How mutations in a nanobody change its predicted binding to a fibronectin type III domain

The target is a fibronectin type III domain-containing protein from Dactylosporangium matsuzakiense, and the sequence shown may be only one domain of it. The binder is a nanobody of 115 residues. Both chains are numbered sequentially from their first residue, so the nanobody numbers do not follow an antibody numbering scheme.

Target sequence: MPSGLTATPRNAGTIRLTWTDNSGNESGFTVLNGAASRNAGANATSFDWDGLAPGTYMCFKVRAYNPSGVSAYTPTAQESWACATTAAV

Starting nanobody sequence: QVQLQESGGGLVQAGGSLRLSCAVSGISSPVEMYYWYRQAPGKQRELVAIILLKGRSGYADSAKGRFTISRDNTKNTVYLQMDNLKPEDTAVYYCNAYYDDESYWGQGTQVTVSS

The predicted pose of the binder on its target:
Amino acid sequence: MPSGLTATPRNAGTIRLTWTDNSGNESGFTVLNGAASRNAGANATSFDWDGLAPGTYMCFKVRAYNPSGVSAYTPTAQESWACATTAAV
Amino acid sequence: QVQLQESGGGLVQAGGSLRLSCAVSGISSPVEMYYWYRQAPGKQRELVAIILLKGRSGYADSAKGRFTISRDNTKNTVYLQMDNLKPEDTAVYYCNAYYDDESYWGQGTQVTVSS
């Protein structure tokens, strides 16, 4: 399970997610915003979620996966999503 | 099965107000997170507002100060109060519920704001 997920606005269209990779055997990571998910590769510790409109508030979780299964999402508490707002234009 | 039913859309003059509702059925615990999204013709779907289980909320810049998201966990319903509506708010409004690690979408409700 990854840890320390942080969301930071990169620009008006992108939020950068960063985390600690606590696994050596993952195939990749799934980044989830509640409505959709996107994948990052093995050993990744960051992902840029692009395609967003300016001033967009969004919240995220992340988990690791491999052929045997998936980890829990982090953050684990229901109210503990990592959130950020894209920059204004 | 989890089902979402939006209501409250319609035609309104600029400066007017509407209140959207989205009722969720088929659940045994409160929804973890709701979104309101909207999509105008020829545009990408955009986030309007988000509300988490205990009421932490956020808004797109275009909605701040005019729209208020709220939820009633006893009715499993999320609301969007839209005040001071403008023609550029014309869109289909969708609710989305994140529940039990799955995402569910409503069918959308049309909001039309005339000048």

No laboratory binding data enter this account; the structures, contacts and outcomes are all computed.

The site on the target combines strand residues, among them L32, Y57, M58, C59, R63 and C83, with loop residues such as N33, G34, A35, E79 and W81. It therefore offers greasy and aromatic surface, exposed backbone and a few charges. In the starting model, CDR1 of the binder placed E32 near the target's K61, Q78 and W81, and Y35 near N33 and G34. CDR2 ran along Y57, C59, E79 and W81, while CDR3 covered L32, G34 and A35. Each variant below was compared with the incumbent, the best design up to that point.

The first variant carried Y98H. Y98, in CDR3, rested against the target's L32, G34 and W81. The mutation was disfavored by the calculation, and the incumbent stayed. The model did not place H98 with confidence, so its contacts cannot be read. A likely reason is that histidine, smaller and more polar than tyrosine, covers this greasy patch less well.

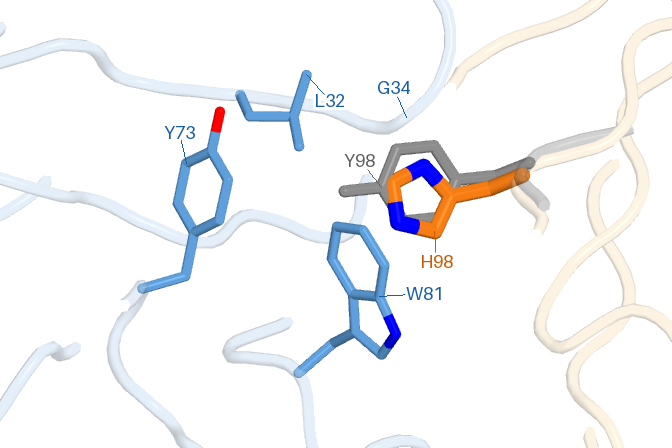
Y98H in CDR3, with the old side chain in gray, the new one in orange and target residues L32, G34, Y73 and W81 in blue. Dashes in these pictures mark polar contacts in a single prediction; only those that persist from model to model count as bonds in the text.

The next variant carried Y35N. Y35, in CDR1, hydrogen-bonded through its side chain to the backbone of the target's N33 and lay against N33 and G34. Computed binding went up, and the variant became the incumbent. Yet N35 made only marginal contact with N33, G34 and A35. The listed contacts do not explain a gain that came with fewer interactions; they show only that the large ring was not needed here.

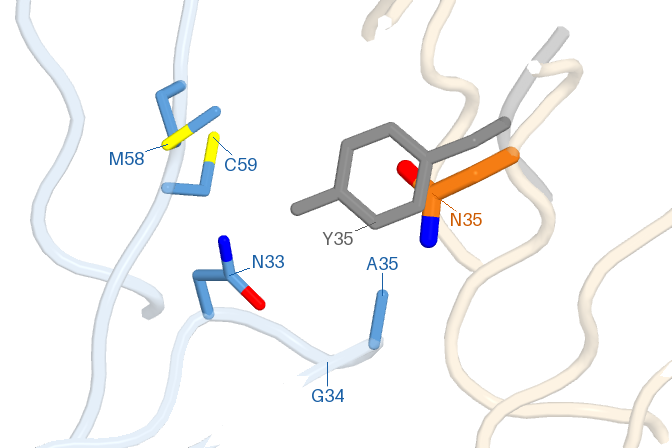
Y35N in CDR1, near target residues N33, G34, A35, M58 and C59.

I50L came next, in CDR2. I50 sat against the target's Y57 and M58. The change was computed to be favorable, and L50 was carried forward. L50 touched Y57, M58 and also C59, while nearby R56 gained a backbone hydrogen bond to E79 and contact with C83. Leucine and isoleucine are equally greasy and equal in size, so the gain probably reflects the different branching of the side chain.

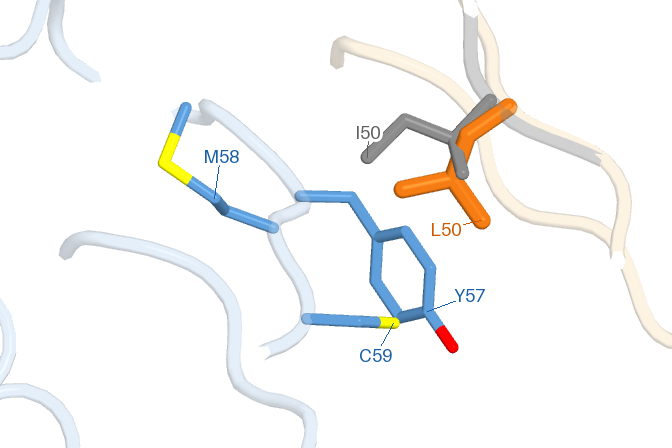
I50L in CDR2, against target residues Y57, M58 and C59.

The following variant combined two mutations, E32T in CDR1 and G58W in CDR2. E32 formed a salt bridge with the target's K61, hydrogen-bonded to W81 and lay against Q78 and W81; G58 came close only to Y57, and lightly. Computed binding went down by a large margin, and the incumbent was kept. Neither new side chain was placed confidently. Threonine has no charge to offer K61, and tryptophan is far bulkier than glycine, so either change could have hurt; the pair cannot be separated.

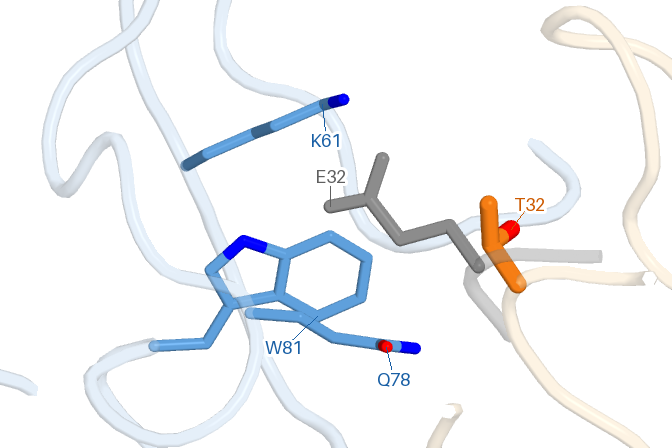
E32T in CDR1, near target residues K61, Q78 and W81.

S103D altered CDR3. The side chain of S103 hydrogen-bonded to the backbone of the target's G34 and A35, and it also touched A35. The mutation was strongly disfavored by the calculation, leaving the incumbent in place. D103 still met A35 but lost both hydrogen bonds, and R56 lost its backbone bond to E79 and its side-chain bond to the backbone of W81. The larger, charged aspartate probably fits this spot less well than the small serine.

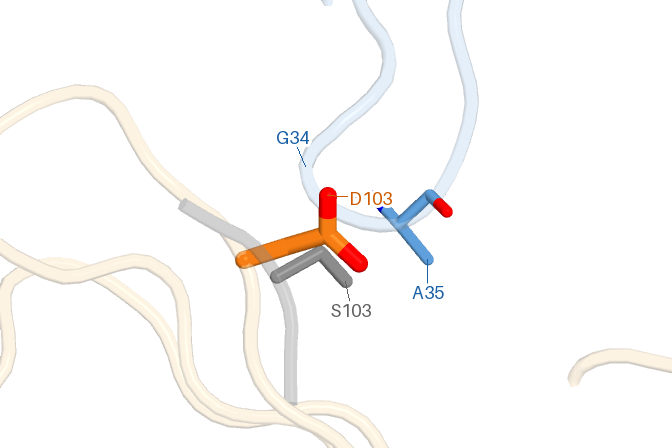
S103D in CDR3, near target residues G34 and A35.

In the variant with L52I, the change was again in CDR2, where L52 contacted the target's E79 and W81. It was computed to be unfavorable, and L52 remained. I52 kept W81 but lost E79, and the backbone hydrogen bonds from L53, K54 and R56 to E79 disappeared as well. With greasiness and size unchanged, the shape of the side chain is the likely cause.

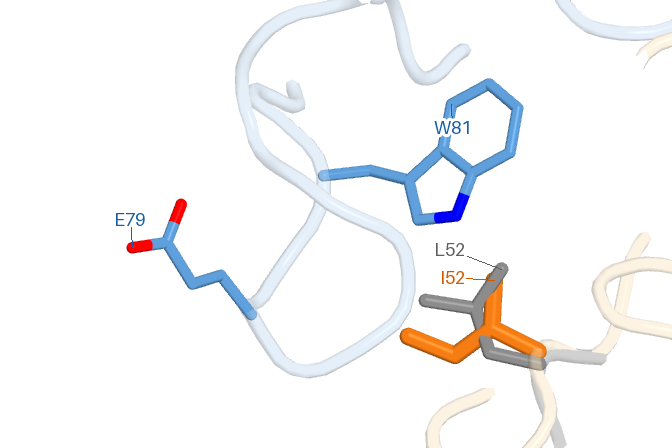
L52I in CDR2, near target residues E79 and W81.

R56Q followed, also in CDR2. R56 hydrogen-bonded through its backbone to the target's E79 and through its side chain to the backbone of W81, and it lay against C83. Computed binding went down, so the incumbent held. Q56 hydrogen-bonded to Y57 instead, while L52 lost its contact with E79, and L53 lost both Q78 and its backbone bond to E79. Glutamine is shorter than arginine and uncharged, which may explain why one new bond did not make up for the losses.

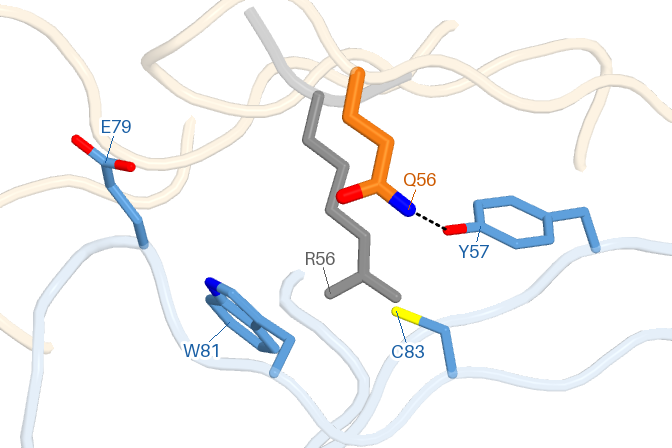
R56Q in CDR2, near target residues Y57, E79, W81 and C83.

Position 98 returned with Y98Q. As before, Y98 covered the target's L32, G34 and W81. This mutation was disfavored by the calculation, and heavily; the incumbent did not change. Q98 kept G34 and W81 but gave up L32. D101 gained contact with Y73, whereas R56 lost its backbone bond to E79 and its contact with C83. Glutamine has no aromatic ring and is more polar, so it probably makes a poorer partner for L32 and W81.

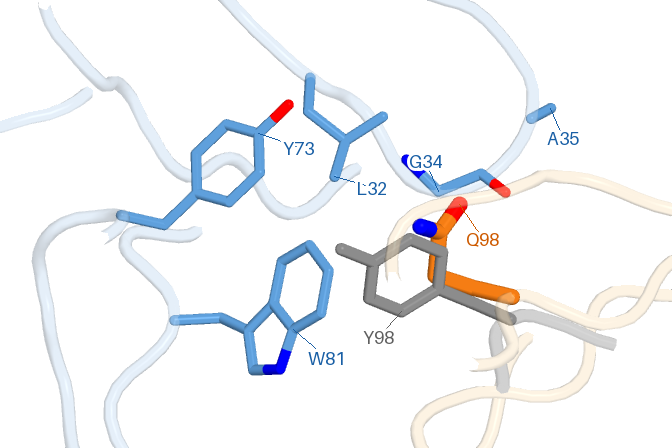
Y98Q in CDR3, near target residues L32, G34, A35, Y73 and W81.

Y98N replaced the same tyrosine, with the same three target neighbors at stake. It too was computed to be unfavorable, though less severely, and Y98 was retained. N98 gained a side-chain hydrogen bond to the backbone of G34 and still touched G34 and W81, but not L32. Elsewhere, K54 formed a salt bridge with E79 and D101 reached Y73, while L52 lost contact with E79, and L53 and R56 lost their backbone bonds to it. The new polar contacts apparently did not repay the loss of the aromatic ring.

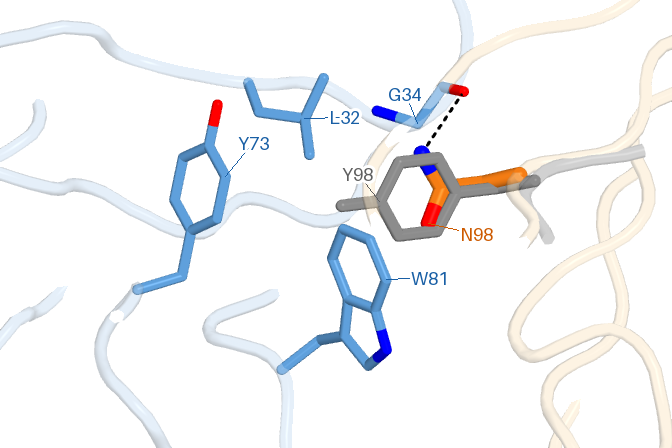
Y98N in CDR3, near target residues L32, G34, Y73 and W81.

The next variant joined Y59F in CDR2 to S103N in CDR3. Y59 only skimmed the target's G55 and Y57, while S103 held its two hydrogen bonds to the backbone of G34 and A35 and touched A35. Computed binding fell by a large margin, and the incumbent stood. F59 was as peripheral as Y59 had been. N103 kept A35 but lost both hydrogen bonds; R56 lost its backbone bond to E79 and its contact with C83, and Y98 lost G34. Asparagine is bulkier than serine, which may matter at 103, but the share of each mutation is unknown.

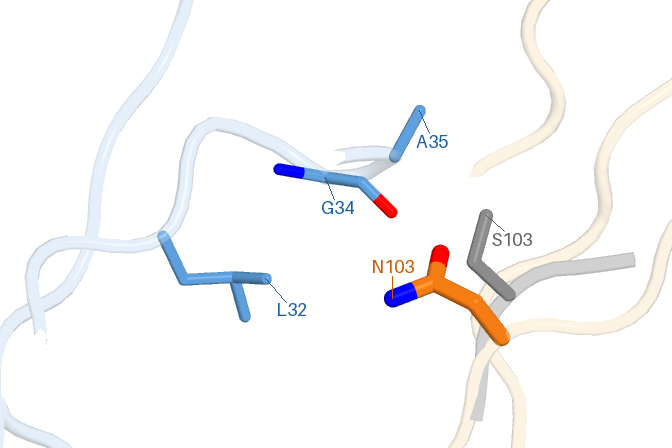
S103N in CDR3, near target residues L32, G34 and A35.

N96R changed another CDR3 residue. N96 rested against the target's A35. The mutation was strongly disfavored by the calculation, and N96 stayed. R96 had no confidently modelled position. Arginine is much larger than asparagine and charged, and a small, nonpolar alanine offers it little.

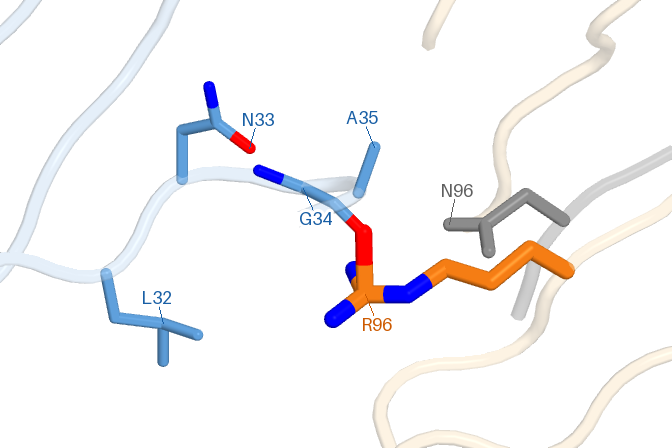
N96R in CDR3, near target residues L32, N33, G34 and A35.

N96Y put an aromatic residue in the same place, beside the target's A35. The computed effect was again unfavorable and large, so there was no change of incumbent. Y96 actually gained contacts, touching G34 and A35 and hydrogen-bonding through its side chain to the backbone of both. Meanwhile L50 lost M58, Y98 lost G34, and S103 lost its bond to A35. The bulk of tyrosine probably disturbed its neighbors, a reminder that more contacts at one position can cost others.

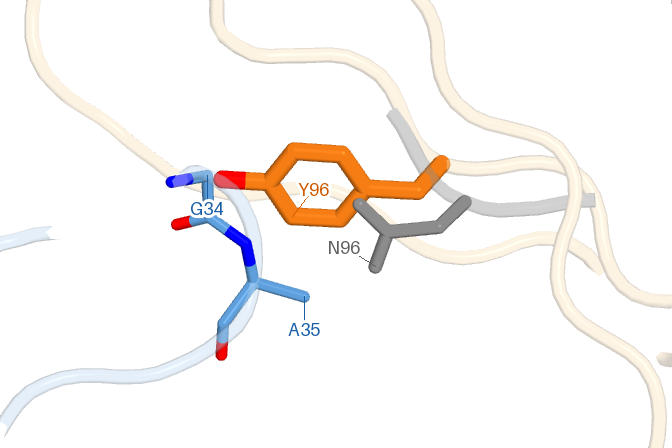
N96Y in CDR3, near target residues G34 and A35.

G55K lay in CDR2, where G55 passed close to the target's E79 with little real contact. Computed binding went down, and G55 was kept. K55 made no lasting contact with the target, despite the opposite charge of E79, and R56 lost its bonds to the backbone of W81 and, from its own backbone, to E79. A long, charged side chain in place of glycine may have disturbed this stretch of CDR2.

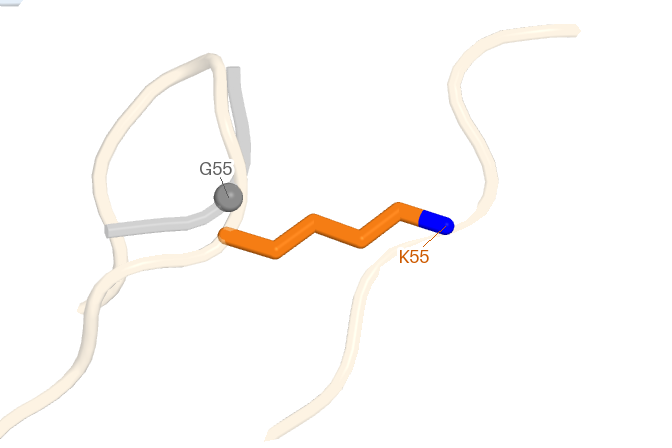
G55K in CDR2, with no target residue close enough to be drawn.

A further double variant carried E32D in CDR1 and Y59I in CDR2. E32 had its salt bridge with the target's K61, its hydrogen bond to W81 and its contacts with Q78 and W81; Y59 still grazed G55 and Y57. The pair was favored by the calculation and became the incumbent. D32 hydrogen-bonded to Q78 and lay against it, without the K61 bridge, and I59 had no steady target contact. D101 gained a salt bridge with R63, although L52 lost E79 and R56 lost its backbone bond to E79. That new bridge may have helped, but the gain cannot be assigned to either mutation.

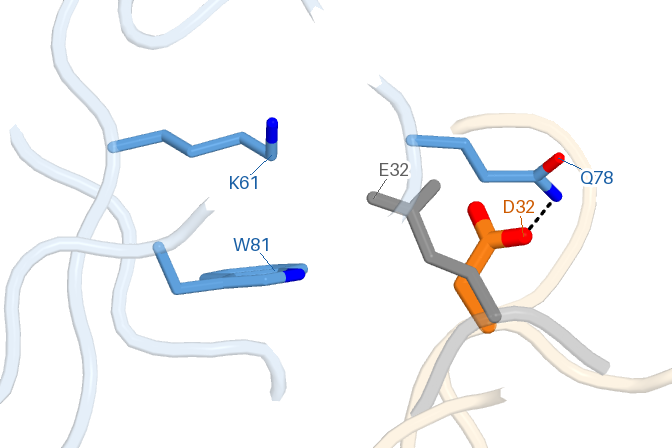
E32D in CDR1, near target residues K61, Q78 and W81.

L50I reversed the earlier change at position 50. L50 lay against the target's Y57, M58 and C59. The reversal was computed to be unfavorable, and L50 stayed. I50 kept Y57 and C59 but lost M58, so leucine's shape again seemed the better match, now in a different background.

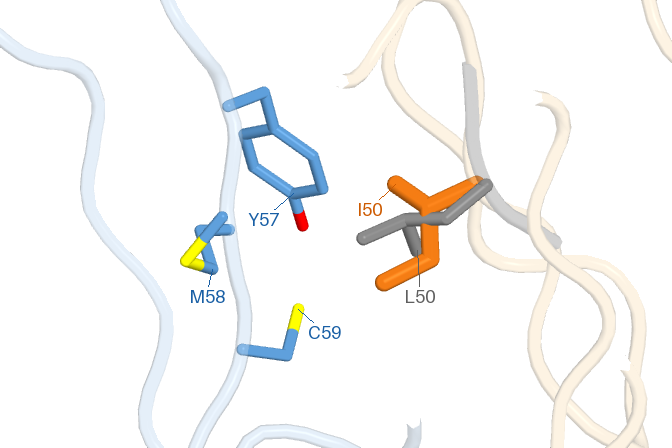
L50I in CDR2, against target residues Y57, M58 and C59.

D101E lengthened a CDR3 side chain whose salt bridge was with the target's R63. By the calculation it was neutral, and the incumbent kept D101. E101 formed the same salt bridge, which fits the equal charge of the two residues.

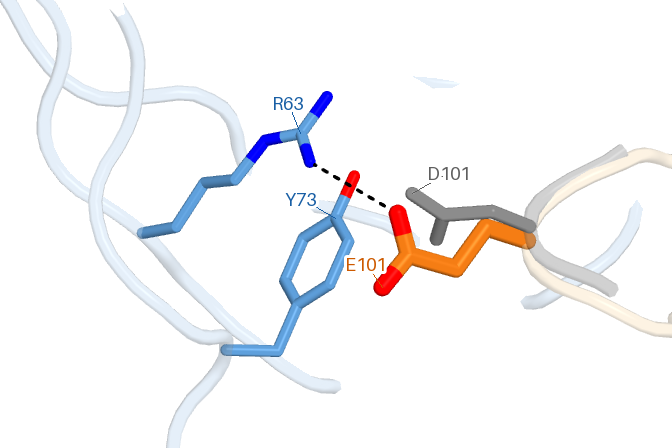
D101E in CDR3, near target residues R63 and Y73.

The next variant combined N35D in CDR1 with Y98S in CDR3. N35 had slight contact with the target's N33, G34 and A35, and Y98 covered L32, G34 and W81. Together the mutations were disfavored by a large margin, and the incumbent stayed. D35 just reached G34, and S98 touched only W81. D32 traded its bond to Q78 for a salt bridge with K61 and contacts with W81, L47 lost T56, and R56 lost its bond to Y57. The small serine leaves much of tyrosine's surface unreplaced, a probable part of the loss, but the effect of N35D is not isolated.

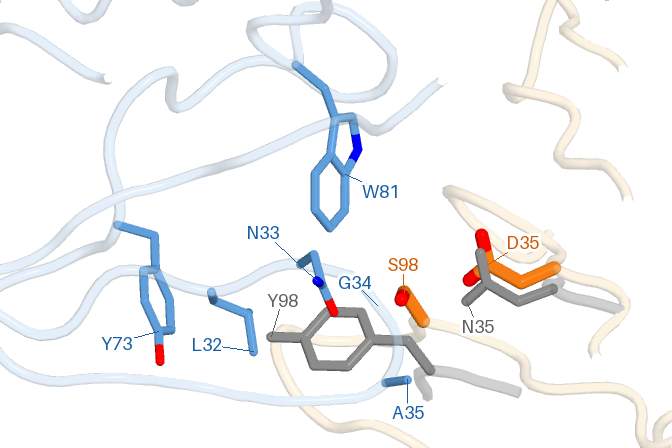
Y98S in CDR3 and N35D in CDR1, near target residues L32, N33, G34, A35, Y73 and W81.

The best design overall therefore carries Y35N, I50L, E32D and Y59I, and its computed binding is far better than that of the start.

Final nanobody sequence: QVQLQESGGGLVQAGGSLRLSCAVSGISSPVDMYNWYRQAPGKQRELVALILLKGRSGIADSAKGRFTISRDNTKNTVYLQMDNLKPEDTAVYYCNAYYDDESYWGQGTQVTVSS

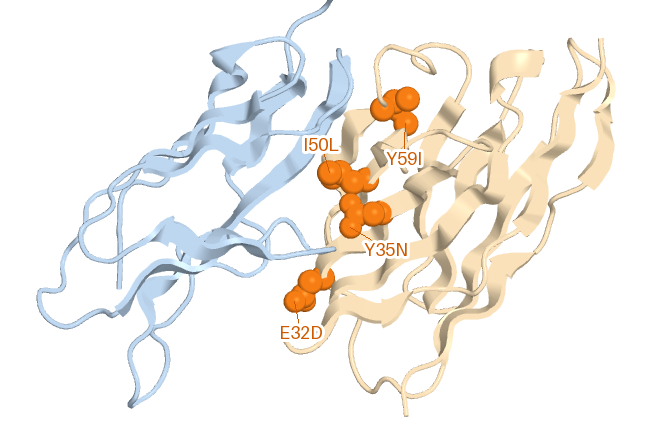
The whole final complex, with the target in pale blue, the binder in pale orange and the side chains that differ from the start as orange spheres.

What does this target want from a binder? The predictions favor a large aromatic residue at 98, against L32, G34 and W81: histidine, glutamine and asparagine all did worse, as did serine alongside N35D. They favor leucine at 50, over Y57, M58 and C59, and at 52, against W81; isoleucine was worse at both. Arginine suits 56, where it reaches the backbone of W81 and touches C83.

Beside G34 and A35, small residues are favored. Serine at 103 outdid aspartate, and also asparagine, though the latter came with Y59F. Asparagine at 96 outdid both arginine and tyrosine. Glycine at 55 was better than lysine.

An acid at 101 can pair with R63, and aspartate and glutamate served equally well. An acid at 32 also looks useful, but both variants there carried a second mutation, so this is tentative, as is any preference at 59. At 35, asparagine was favored over tyrosine for reasons the contacts do not show. What to avoid, on these predictions, is polar replacement of the tyrosine at 98, bulk beside A35, and judging a mutation only by the contacts it gains.